The target is a Toprim domain-containing protein from Candidatus Woesearchaeota archaeon.

Target sequence: MLAANDLLRLINRLVVEQPLIIVEGKKDEASLKTLGLSNIVTLTKPLYAVVEDAARQAQIVVILTDLDSKGKELYGVLRNGLQRHGIKIDDGLRKFLLRNTPLRQIEGLATFVENLHPSD

Starting antibody Fv, numbered sequentially along each chain: VH: QVQLQESGPGLVKPSETLSVTCTVSGGSVSSKYVWWGWIRQPPGKGLEWIGSIYNSDIPYYNPSLKSRVTISVDTSKNQFSLKLSSVTAADTAVYYCARTRQPGPGEPPPVLRITFGHWGQGTLVTVSS VL: DIQMTQSPSTLSASVGDSVTITCRASQSINSYLAWYQQKPGKAPKLLIYKASTLQSGVPSRFSGSGSGTEFTLTISSLQPDDFATYYCQQSLTLLLTFGQGTKLEIK

Folding the sequences together gives this model.
Amino acid sequence: MLAANDLLRLINRLVVEQPLIIVEGKKDEASLKTLGLSNIVTLTKPLYAVVEDAARQAQIVVILTDLDSKGKELYGVLRNGLQRHGIKIDDGLRKFLLRNTPLRQIEGLATFVENLHPSD
Amino acid sequence: QVQLQESGPGLVKPSETLSVTCTVSGGSVSSKYVWWGWIRQPPGKGLEWIGSIYNSDIPYYNPSLKSRVTISVDTSKNQFSLKLSSVTAADTAVYYCARTRQPGPGEPPPVLRITFGHWGQGTLVTVSS
Amino acid sequence: DIQMTQSPSTLSASVGDSVTITCRASQSINSYLAWYQQKPGKAPKLLIYKASTLQSGVPSRFSGSGSGTEFTLTISSLQPDDFATYYCQQSLTLLLTFGQGTKLEIK
């Protein structure tokens, strides 16, 4: 019953910290920017290059590829590569979305939040 | 019918904490589906968003101020407050409290797309020795 | 961070004129833009939200248009009460930003 508040609280923690966030494409990036997140990169290069670029600039990374089977595959490749570089992966938001929502496409996150009923 | 009124100290010394309180009448500070905001305006200058709080619980702060800003809610007094620490002359401004606009008939209350439809009259806080 | 830039900074016009004020966003904000009017010594008043939707009680001589990065506020048949400062505000993100304002003065 507290899904909207809990989700906004998790997002607010990321807005405060502004960690590097990896998403698949521009529509995903736009959705996250609506929510106040700003340190976002898209998969415009081979995955090894994305990993190397991230490792040069960040110690903590959030991976928000889509939550369908293809997105989980991308997640696994990115996570393994980043972990080999000693990068911490912050899974809090990804796990919350998987466990508590039907959302599977990150581009829909802002619309999903907009359509939630606040707890009461 | 919702009315907002700011009360503040008028004068604050540099390095101290500025505190402004907004008293809500004709409605509840605990009202669900509402954002409460603080906006300031230095004399002769434009509007600057300081921060907002959703459902009396979840604050968002202007990144340029976030290390110095706290927004809090006192439900027993029907008030919400702004604290801004370590002030300088640059923090001299009129401080406004505000509430998200009233949704139209059949329109869901906003969680995103914050616009402020209700404002207090503002209170000037001067930072001076 | 989404920067909002208004033009012009100051605009002079006469009662009965039509004027247009422009607001530009540093990146696309779709249609999530609001306009406020502020008179000296008073709080801002919401005029328009979602780029083109008039707030209840706002006269129809006010209109808004635009999407993406370019937005306009048009005031037709200016009345004496319309001489004020106007601010745009992006409402796309939860980290809100205002334009720097446009002062509309009587000629």
């Amino acid at each position: 019953m507290l899904a909207a508040n809990d989700l906004l609280r998790l997002i607010n923690r990321l807005v405060v910290e502004q960690p590097l966030i990896i998403v698949e494409g521009k529509k995903d990036e736009a959705s996250l920017k609506t929510l106040g997140l700003s340190n976002i990169v898209t998969l415009t290069k081979p995955l090894y290059a994305v990993v190397e670029d991230a490792a040069r600039q960040a110690q903590i990374v959030v991976i928000l590829t889509d939550l369908d089977s293809k997105g989980k595959e991308l997640y696994g490749v990115l996570r393994n590569g980043l972990q080999r570089h000693g990068i911490k992966i912050d899974d809090g938001l990804r796990k919350f979305l998987l466990r508590n929502t039907p959302l599977r496409q990150i581009e829909g996150l802002a619309t999903f939040v907009e359509n939630l009923h606040p707890s009461d | 019918q919702v009315q907002l009124q700011e009360s503040g100290p008028g004068l604050v010394k540099p390095s101290e904490t500025l505190s402004v309180t907004c008293t809500v009448s004709g409605g509840s500070v605990s009202s669900k589906y509402v954002w409460w905001g603080w906006i300031r305006q230095p004399p002769g200058k434009g509007l600057e968003w300081i921060g907002s709080i959703y459902n009396s619980d979840i604050p968002y702060y202007n990144p340029s101020l976030k290390s110095r800003v706290t927004i809090s809610v006192d439900t027993s007094k029907n008030q919400f407050s702004l604290k801004l620490s370590s002030v300088t002359a640059a923090d001299t401004a009129v401080y406004y409290c505000a509430r998200t606009r009233q949704p139209g008939p059949g329109e869901p209350p906003p969680v995103l797309r914050i616009t402020f439809g209700h404002w207090g009259q503002g209170t000037l806080v001067t930072v001076s020795s | 961070d989404i920067q909002m830039t208004q033009s012009p900074s100051t605009l002079s016009a006469s009662v009965g004129d039509s004027v247009t004020i422009t607001c530009r966003a540093s990146q696309s904000i779709n249609s999530y833009l609001a306009w406020y009017q502020q008179k000296p010594g008073k709080a801002p008043k919401l005029l328009i939200y979602k780029a083109s939707t008039l707030q209840s009680g706002v006269p129809s001589r006010f209109s808004g248009s635009g999407s993406g990065t370019e937005f306009t506020l048009t005031i037709s048949s200016l009345q004496p009460d319309d001489f004020a400062t106007y601010y745009c505000q992006q409402s796309l993100t939860l980290l809100l930003t205002f334009g720097q304002g446009t002062k509309l003065e009587i000629k």

All structures and binding outcomes here are computed predictions, with no measurements behind them.

## Heavy 54, 59 and 60

What happens when heavy CDR-H2 takes Y to P at position 54, P to I at position 59 and Y to K at position 60?

Result: Predicted binding is far weaker. In the starting design, which remains the template, heavy Y54 rests on target L8, the heavy P59 backbone hydrogen-bonds to target N12, and heavy Y60 engages target L8, N12 and V15. The variant cannot be placed reliably, and no single change can be blamed.

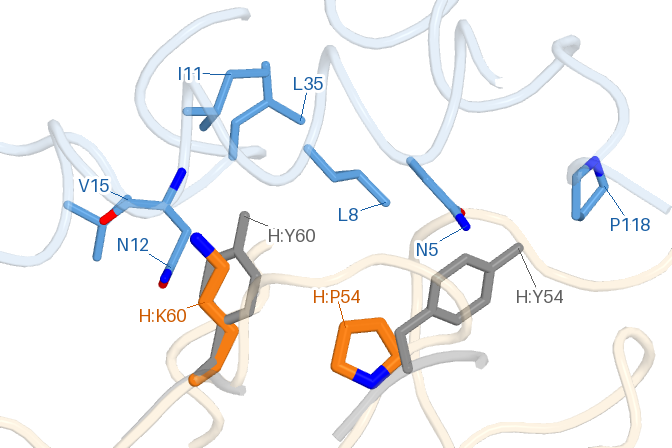
Heavy Y to K at position 60 and Y to P at position 54, overlaid on the earlier pose near target L8 and N12, with old side chains gray, new ones orange and target residues blue. Each close-up shows one of several predicted models, with close polar atoms joined by dashes; the description keeps to bonds found in a majority of the models.

## Heavy 57 and 112, light 95

What follows from heavy D to P at position 57, heavy L to K at position 112 and light L to V at position 95?

Result: The modelled interface deteriorates sharply, leaving no dependable pose. In the template, heavy D57 forms a salt bridge with target R9, and heavy L112 nestles among target L35, A110, V113 and E114. A charge in that largely nonpolar patch may be costly, though this variant does not isolate it.

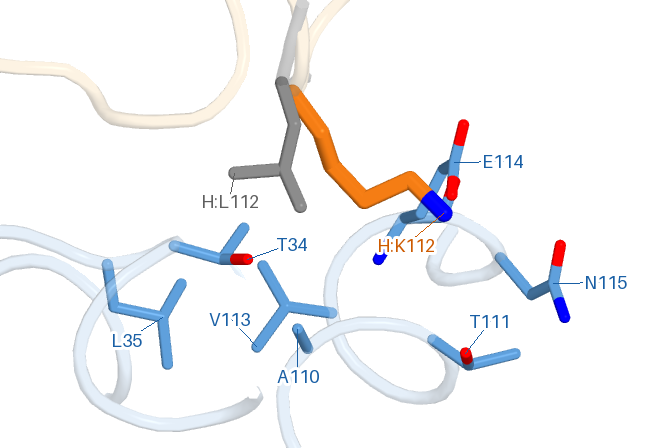
Heavy L to K at position 112, overlaid on the earlier pose beside target L35, A110, V113 and E114.

## Heavy 60

How does heavy Y to A at position 60 fare alone?

Result: Predicted binding is about the same, and the template stays. Tyrosine hydrogen-bonds to the backbone of target L8 and lies against N12 and V15, whereas alanine only grazes N12. Despite its contacts, the ring appears dispensable.

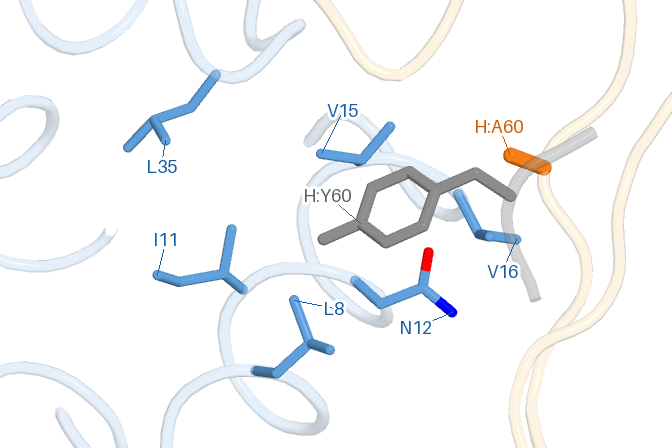
Heavy Y to A at position 60, with target L8, N12 and V15.

## Light 95

What does light L to R at position 95, in CDR-L3, do?

Result: Predicted binding becomes much weaker. Leucine sits against target V15 and G36, while the arginine variant has no trustworthy pose. Neither target residue offers a countercharge, which may explain the poor fit.

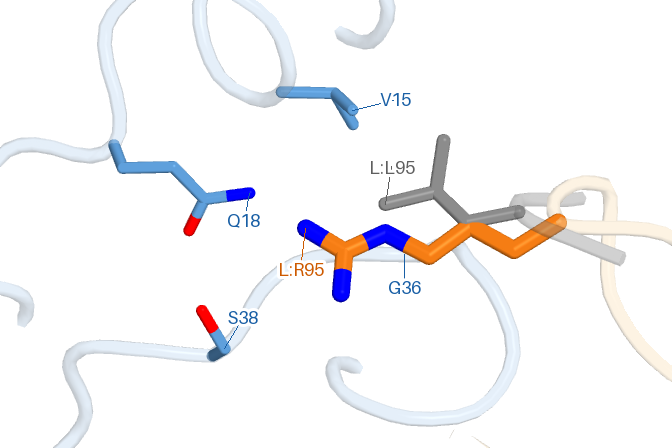
Light L to R at position 95, near target V15 and G36.

## Heavy 33

How does CDR-H1 respond to heavy Y to S at position 33?

Result: The modelled interface improves, and this variant becomes the template. Tyrosine leans on target P118 and hydrogen-bonds to D120, while serine merely brushes S119. These reduced contacts do not explain the gain.

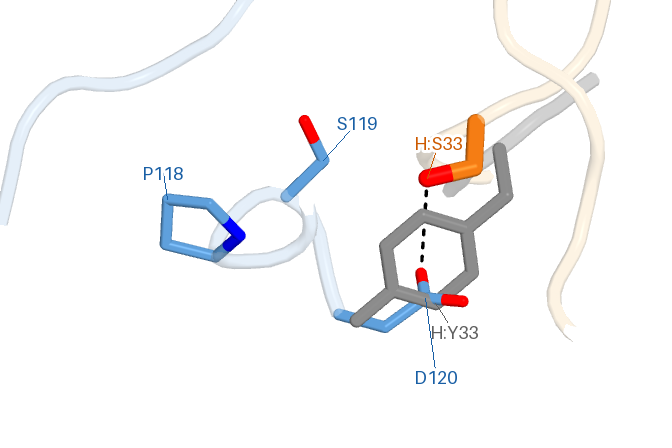
Heavy Y to S at position 33, beside target P118, S119 and D120.

## Phenylalanine at light 94

What comes of light L to F at position 94, in CDR-L3?

Result: The modelled interface deteriorates greatly. Phenylalanine still touches target L35, but the backbone hydrogen bond to target T34 disappears. New contacts, heavy V111 with target L116 and light L92 with target T34, do not compensate. The ring may be too bulky here.

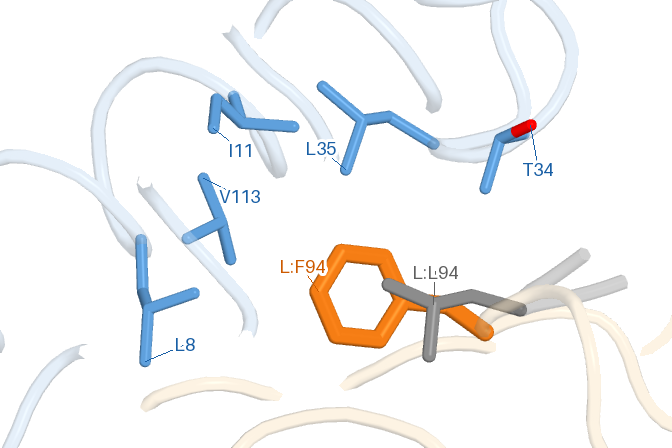
Light L to F at position 94, with target T34 and L35.

## Valine at light 94

And what of light L to V at position 94?

Result: Predicted binding is stronger, and valine enters the template. The pose shifts, taking this residue from target T34 and L35 to N12. Heavy R113 gains a hydrogen bond to the target T34 backbone, and light L92 and T93 reach target G36 and V15, respectively. Heavy N55 loses its bond to target N5, and heavy I58 leaves target L8 and N12.

Both valine and phenylalanine give up the backbone bond to target T34, so side-chain size is a likelier reason for their opposite outcomes.

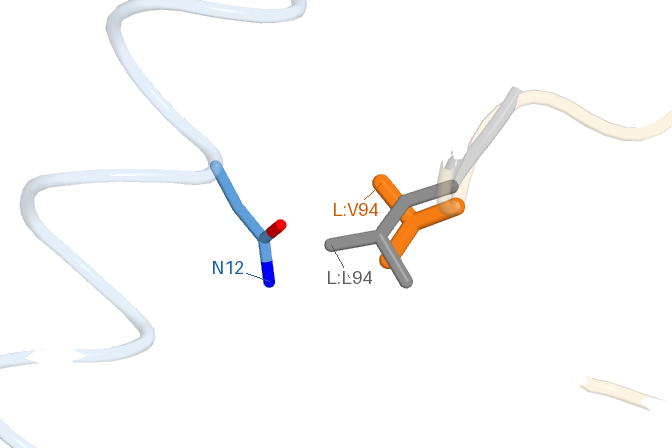
Light L to V at position 94 near target N12, with the old binder overlaid on the new pose.

## Heavy 60 and 114, light 94

What is the effect of heavy Y to I at position 60, heavy I to Q at position 114 and light V to L at position 94?

Result: Predicted binding is far weaker, and the pose becomes uncertain. In the template, heavy Y60 and light V94 both touch target N12, while heavy I114 in CDR-H3 has no lasting target contact. Undoing the valine change may contribute, but the three effects cannot be separated.

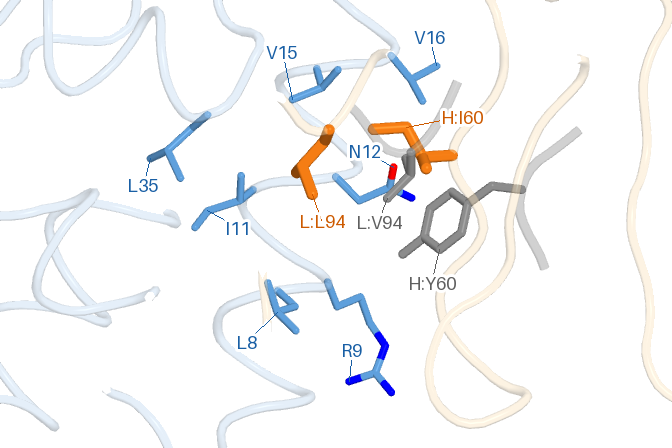
Heavy Y to I at position 60 and light V to L at position 94, around target N12, V15 and L35.

## Heavy 55 and 60, light 93

How do heavy N to G at position 55, heavy Y to F at position 60 and light T to S at position 93 fare together?

Result: The modelled interface improves, and all three join the template. Heavy G55 gives up faint contacts with target N5 and S119. Heavy F60 keeps target N12 and adds V15, a suitable neighbour for a nonpolar ring. Light residue 93 moves from target V15 and G36 to T34.

The pose shifts again, settling heavy I58 against target N5, L8 and N12. Heavy R113 loses its bond to target T34, and light L92 and V94 leave target G36 and N12. The credit belongs to the combination.

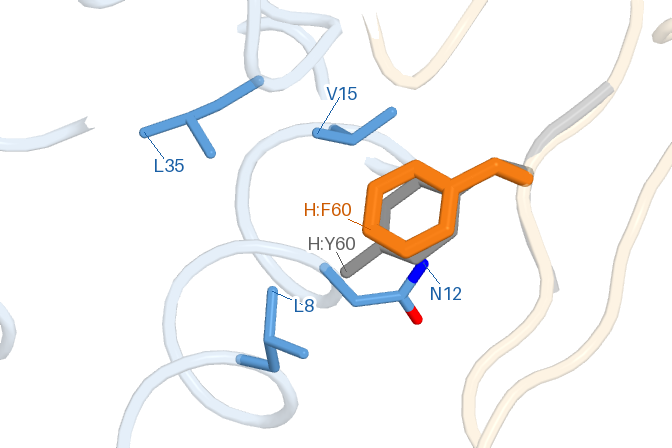
Heavy Y to F at position 60 near target N12 and V15, with the old binder overlaid on the new pose.

## Threonine at light 93

What if light S to T at position 93 reverses just one of those changes?

Result: Predicted binding is weaker, so serine stays. Both residues touch target T34, but with threonine, light Y32 loses its hydrogen bond to target E114. The extra methyl group may disturb how neighbouring loops sit.

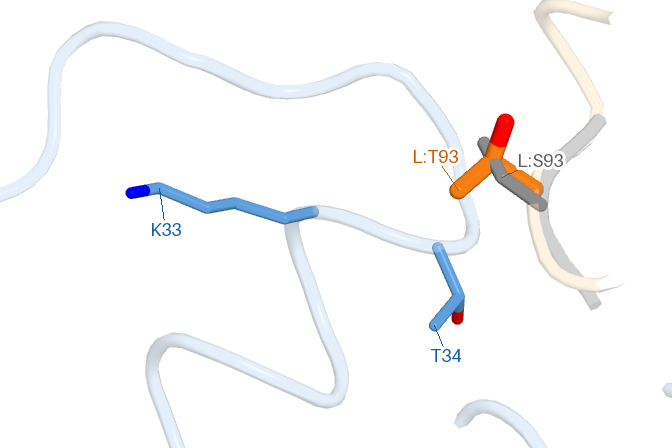
Light S to T at position 93, beside target K33 and T34.

## Heavy 57 and 112, light 93

Where do heavy D to E at position 57, heavy L to F at position 112 and light S to R at position 93 lead?

Result: The modelled interface deteriorates severely. Heavy E57 preserves the salt bridge to target R9, heavy F112 adds target T34, and light R93 adds target K33. However, heavy V111 loses target P118 and light L92 loses target T34. All three side chains grow, so crowding is a plausible cause.

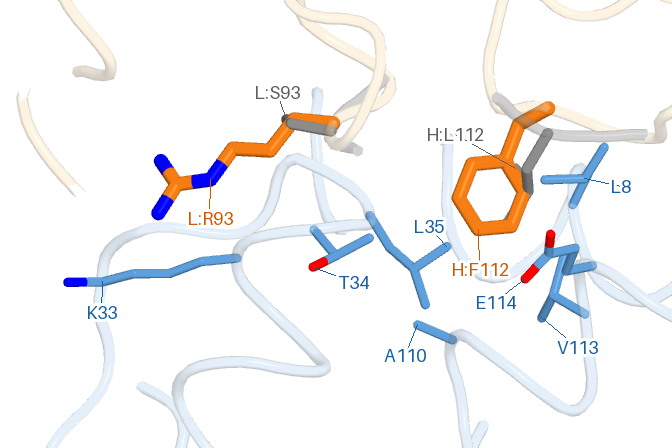
Heavy L to F at position 112 and light S to R at position 93, with target K33, T34, L35 and V113.

## Heavy 54, 57 and 59

What happens with heavy Y to V at position 54, D to G at position 57 and P to E at position 59?

Result: Much weaker binding is predicted. Heavy V54 no longer reaches target L8, and heavy G57 cannot pair with target R9. Heavy E59 retains the bond to target N12, which uses the binder's backbone. Lost packing and charge pairing probably matter, although neither is tested alone.

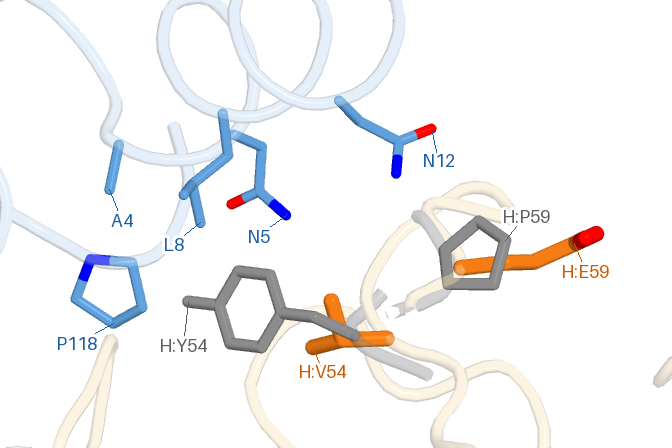
Heavy Y to V at position 54 and P to E at position 59, near target L8 and N12.

## Heavy 112

How does CDR-H3 take heavy L to D at position 112?

Result: Predicted binding is far weaker. The contacts with target L35, A110, V113 and E114 vanish, and in a different pose the aspartate just skims target Y48. Burying a carboxylate means stripping away its water, a cost this mostly nonpolar patch probably cannot repay.

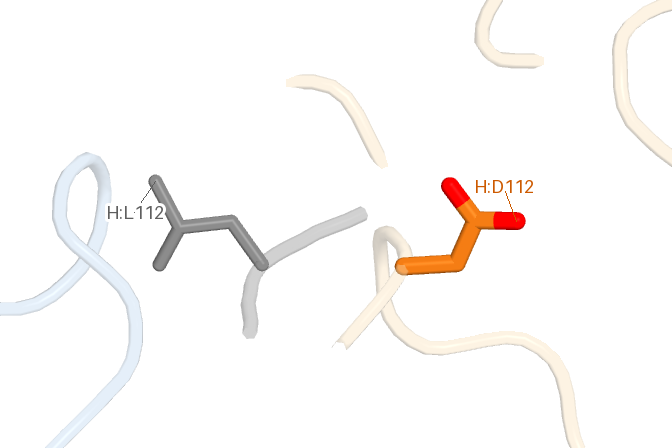
Heavy L to D at position 112, with the old binder overlaid on the new pose.

## Alanine at light 93

What does light S to A at position 93 bring?

Result: The modelled interface is essentially unchanged, and the template keeps serine. Alanine touches target T34 just as serine does. Taken with the threonine variant, this suggests that small size matters more than a hydroxyl group.

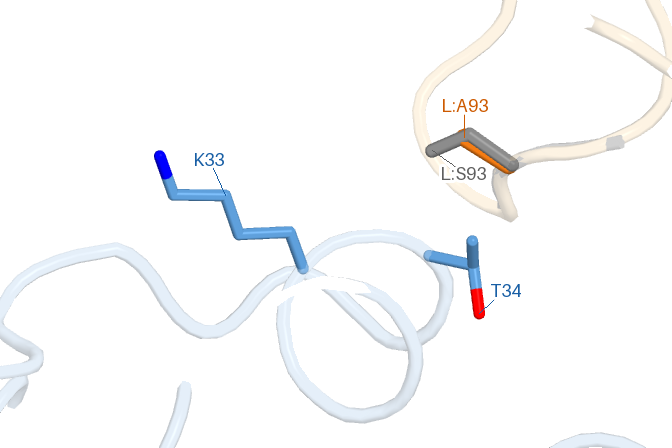
Light S to A at position 93, beside target K33 and T34.

## Light 32

What follows from light Y to T at position 32, in CDR-L1?

Result: The modelled interface deteriorates. Tyrosine hydrogen-bonds to target E114, and threonine seems too short to reach it. A new bond from the heavy L112 backbone to target E114 does not make up the difference.

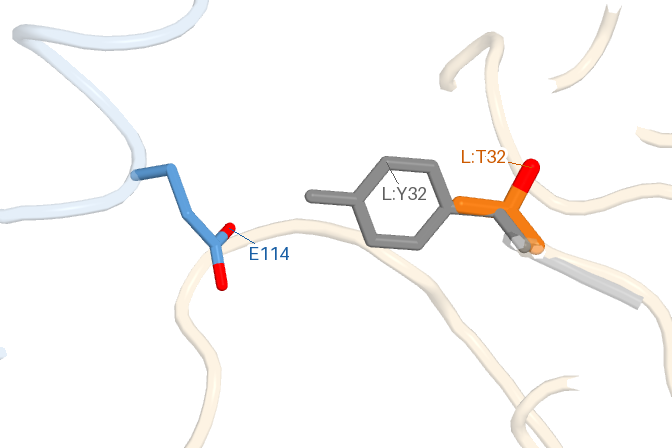
Light Y to T at position 32, with target E114.

## Heavy 100

How does heavy T to Q at position 100, in CDR-H3, fare?

Result: Predicted binding is stronger, and the variant becomes the template. Neither residue contacts the target consistently, but the heavy K32 backbone gains a hydrogen bond to target N5. The effect may be indirect, through the positioning of the loops.

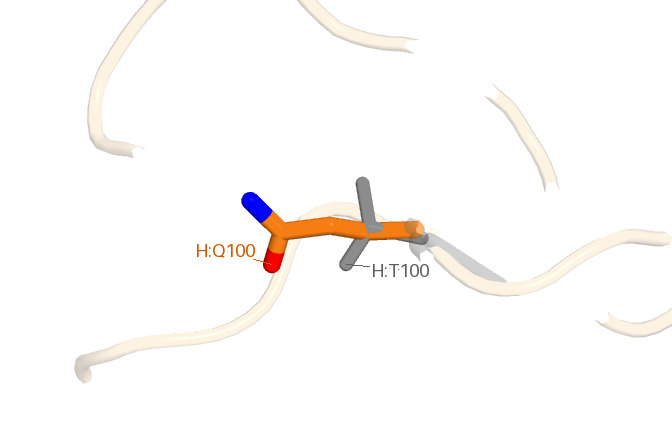
Heavy T to Q at position 100.

## What the predictions favor

The best design is this last template, with far stronger predicted binding than the start. It carries heavy S33, G55, F60 and Q100, and light S93 and V94.

Final sequence: VH: QVQLQESGPGLVKPSETLSVTCTVSGGSVSSKSVWWGWIRQPPGKGLEWIGSIYGSDIPFYNPSLKSRVTISVDTSKNQFSLKLSSVTAADTAVYYCARQRQPGPGEPPPVLRITFGHWGQGTLVTVSS VL: DIQMTQSPSTLSASVGDSVTITCRASQSINSYLAWYQQKPGKAPKLLIYKASTLQSGVPSRFSGSGSGTEFTLTISSLQPDDFATYYCQQSLSVLLTFGQGTKLEIK

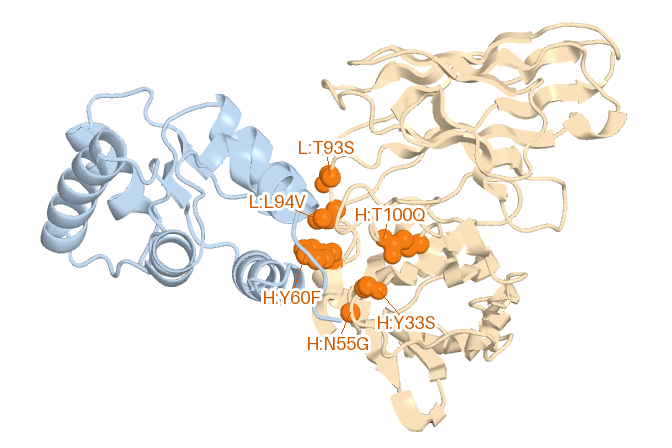
The final complex, with the target pale blue, the binder pale orange and changed side chains as orange spheres.

The predictions favor a medium-sized nonpolar residue at heavy 112, where leucine meets target L35, A110 and V113. Beside it, target E114 pairs with positively charged heavy R113, and the long reach of light Y32 is preferred to threonine. Along the target helix spanning N5 to N12, the confidently modelled final interface uses aromatic heavy Y54, nonpolar heavy I58, the heavy P59 backbone and acidic heavy D57 opposite target R9.

Near target T34 and L35, compact residues are favored: serine or alanine at light 93, and valine at light 94, whose backbone bonds to T34 in the final model. Light 95 suits leucine against target G36, heavy 33 does better with serine than tyrosine, and glutamine at heavy 100 seems to help indirectly. The predictions argue against charge at heavy 112 or light 95, extra bulk at light 93 or 94, and stripping away the heavy 54 and 57 contacts together.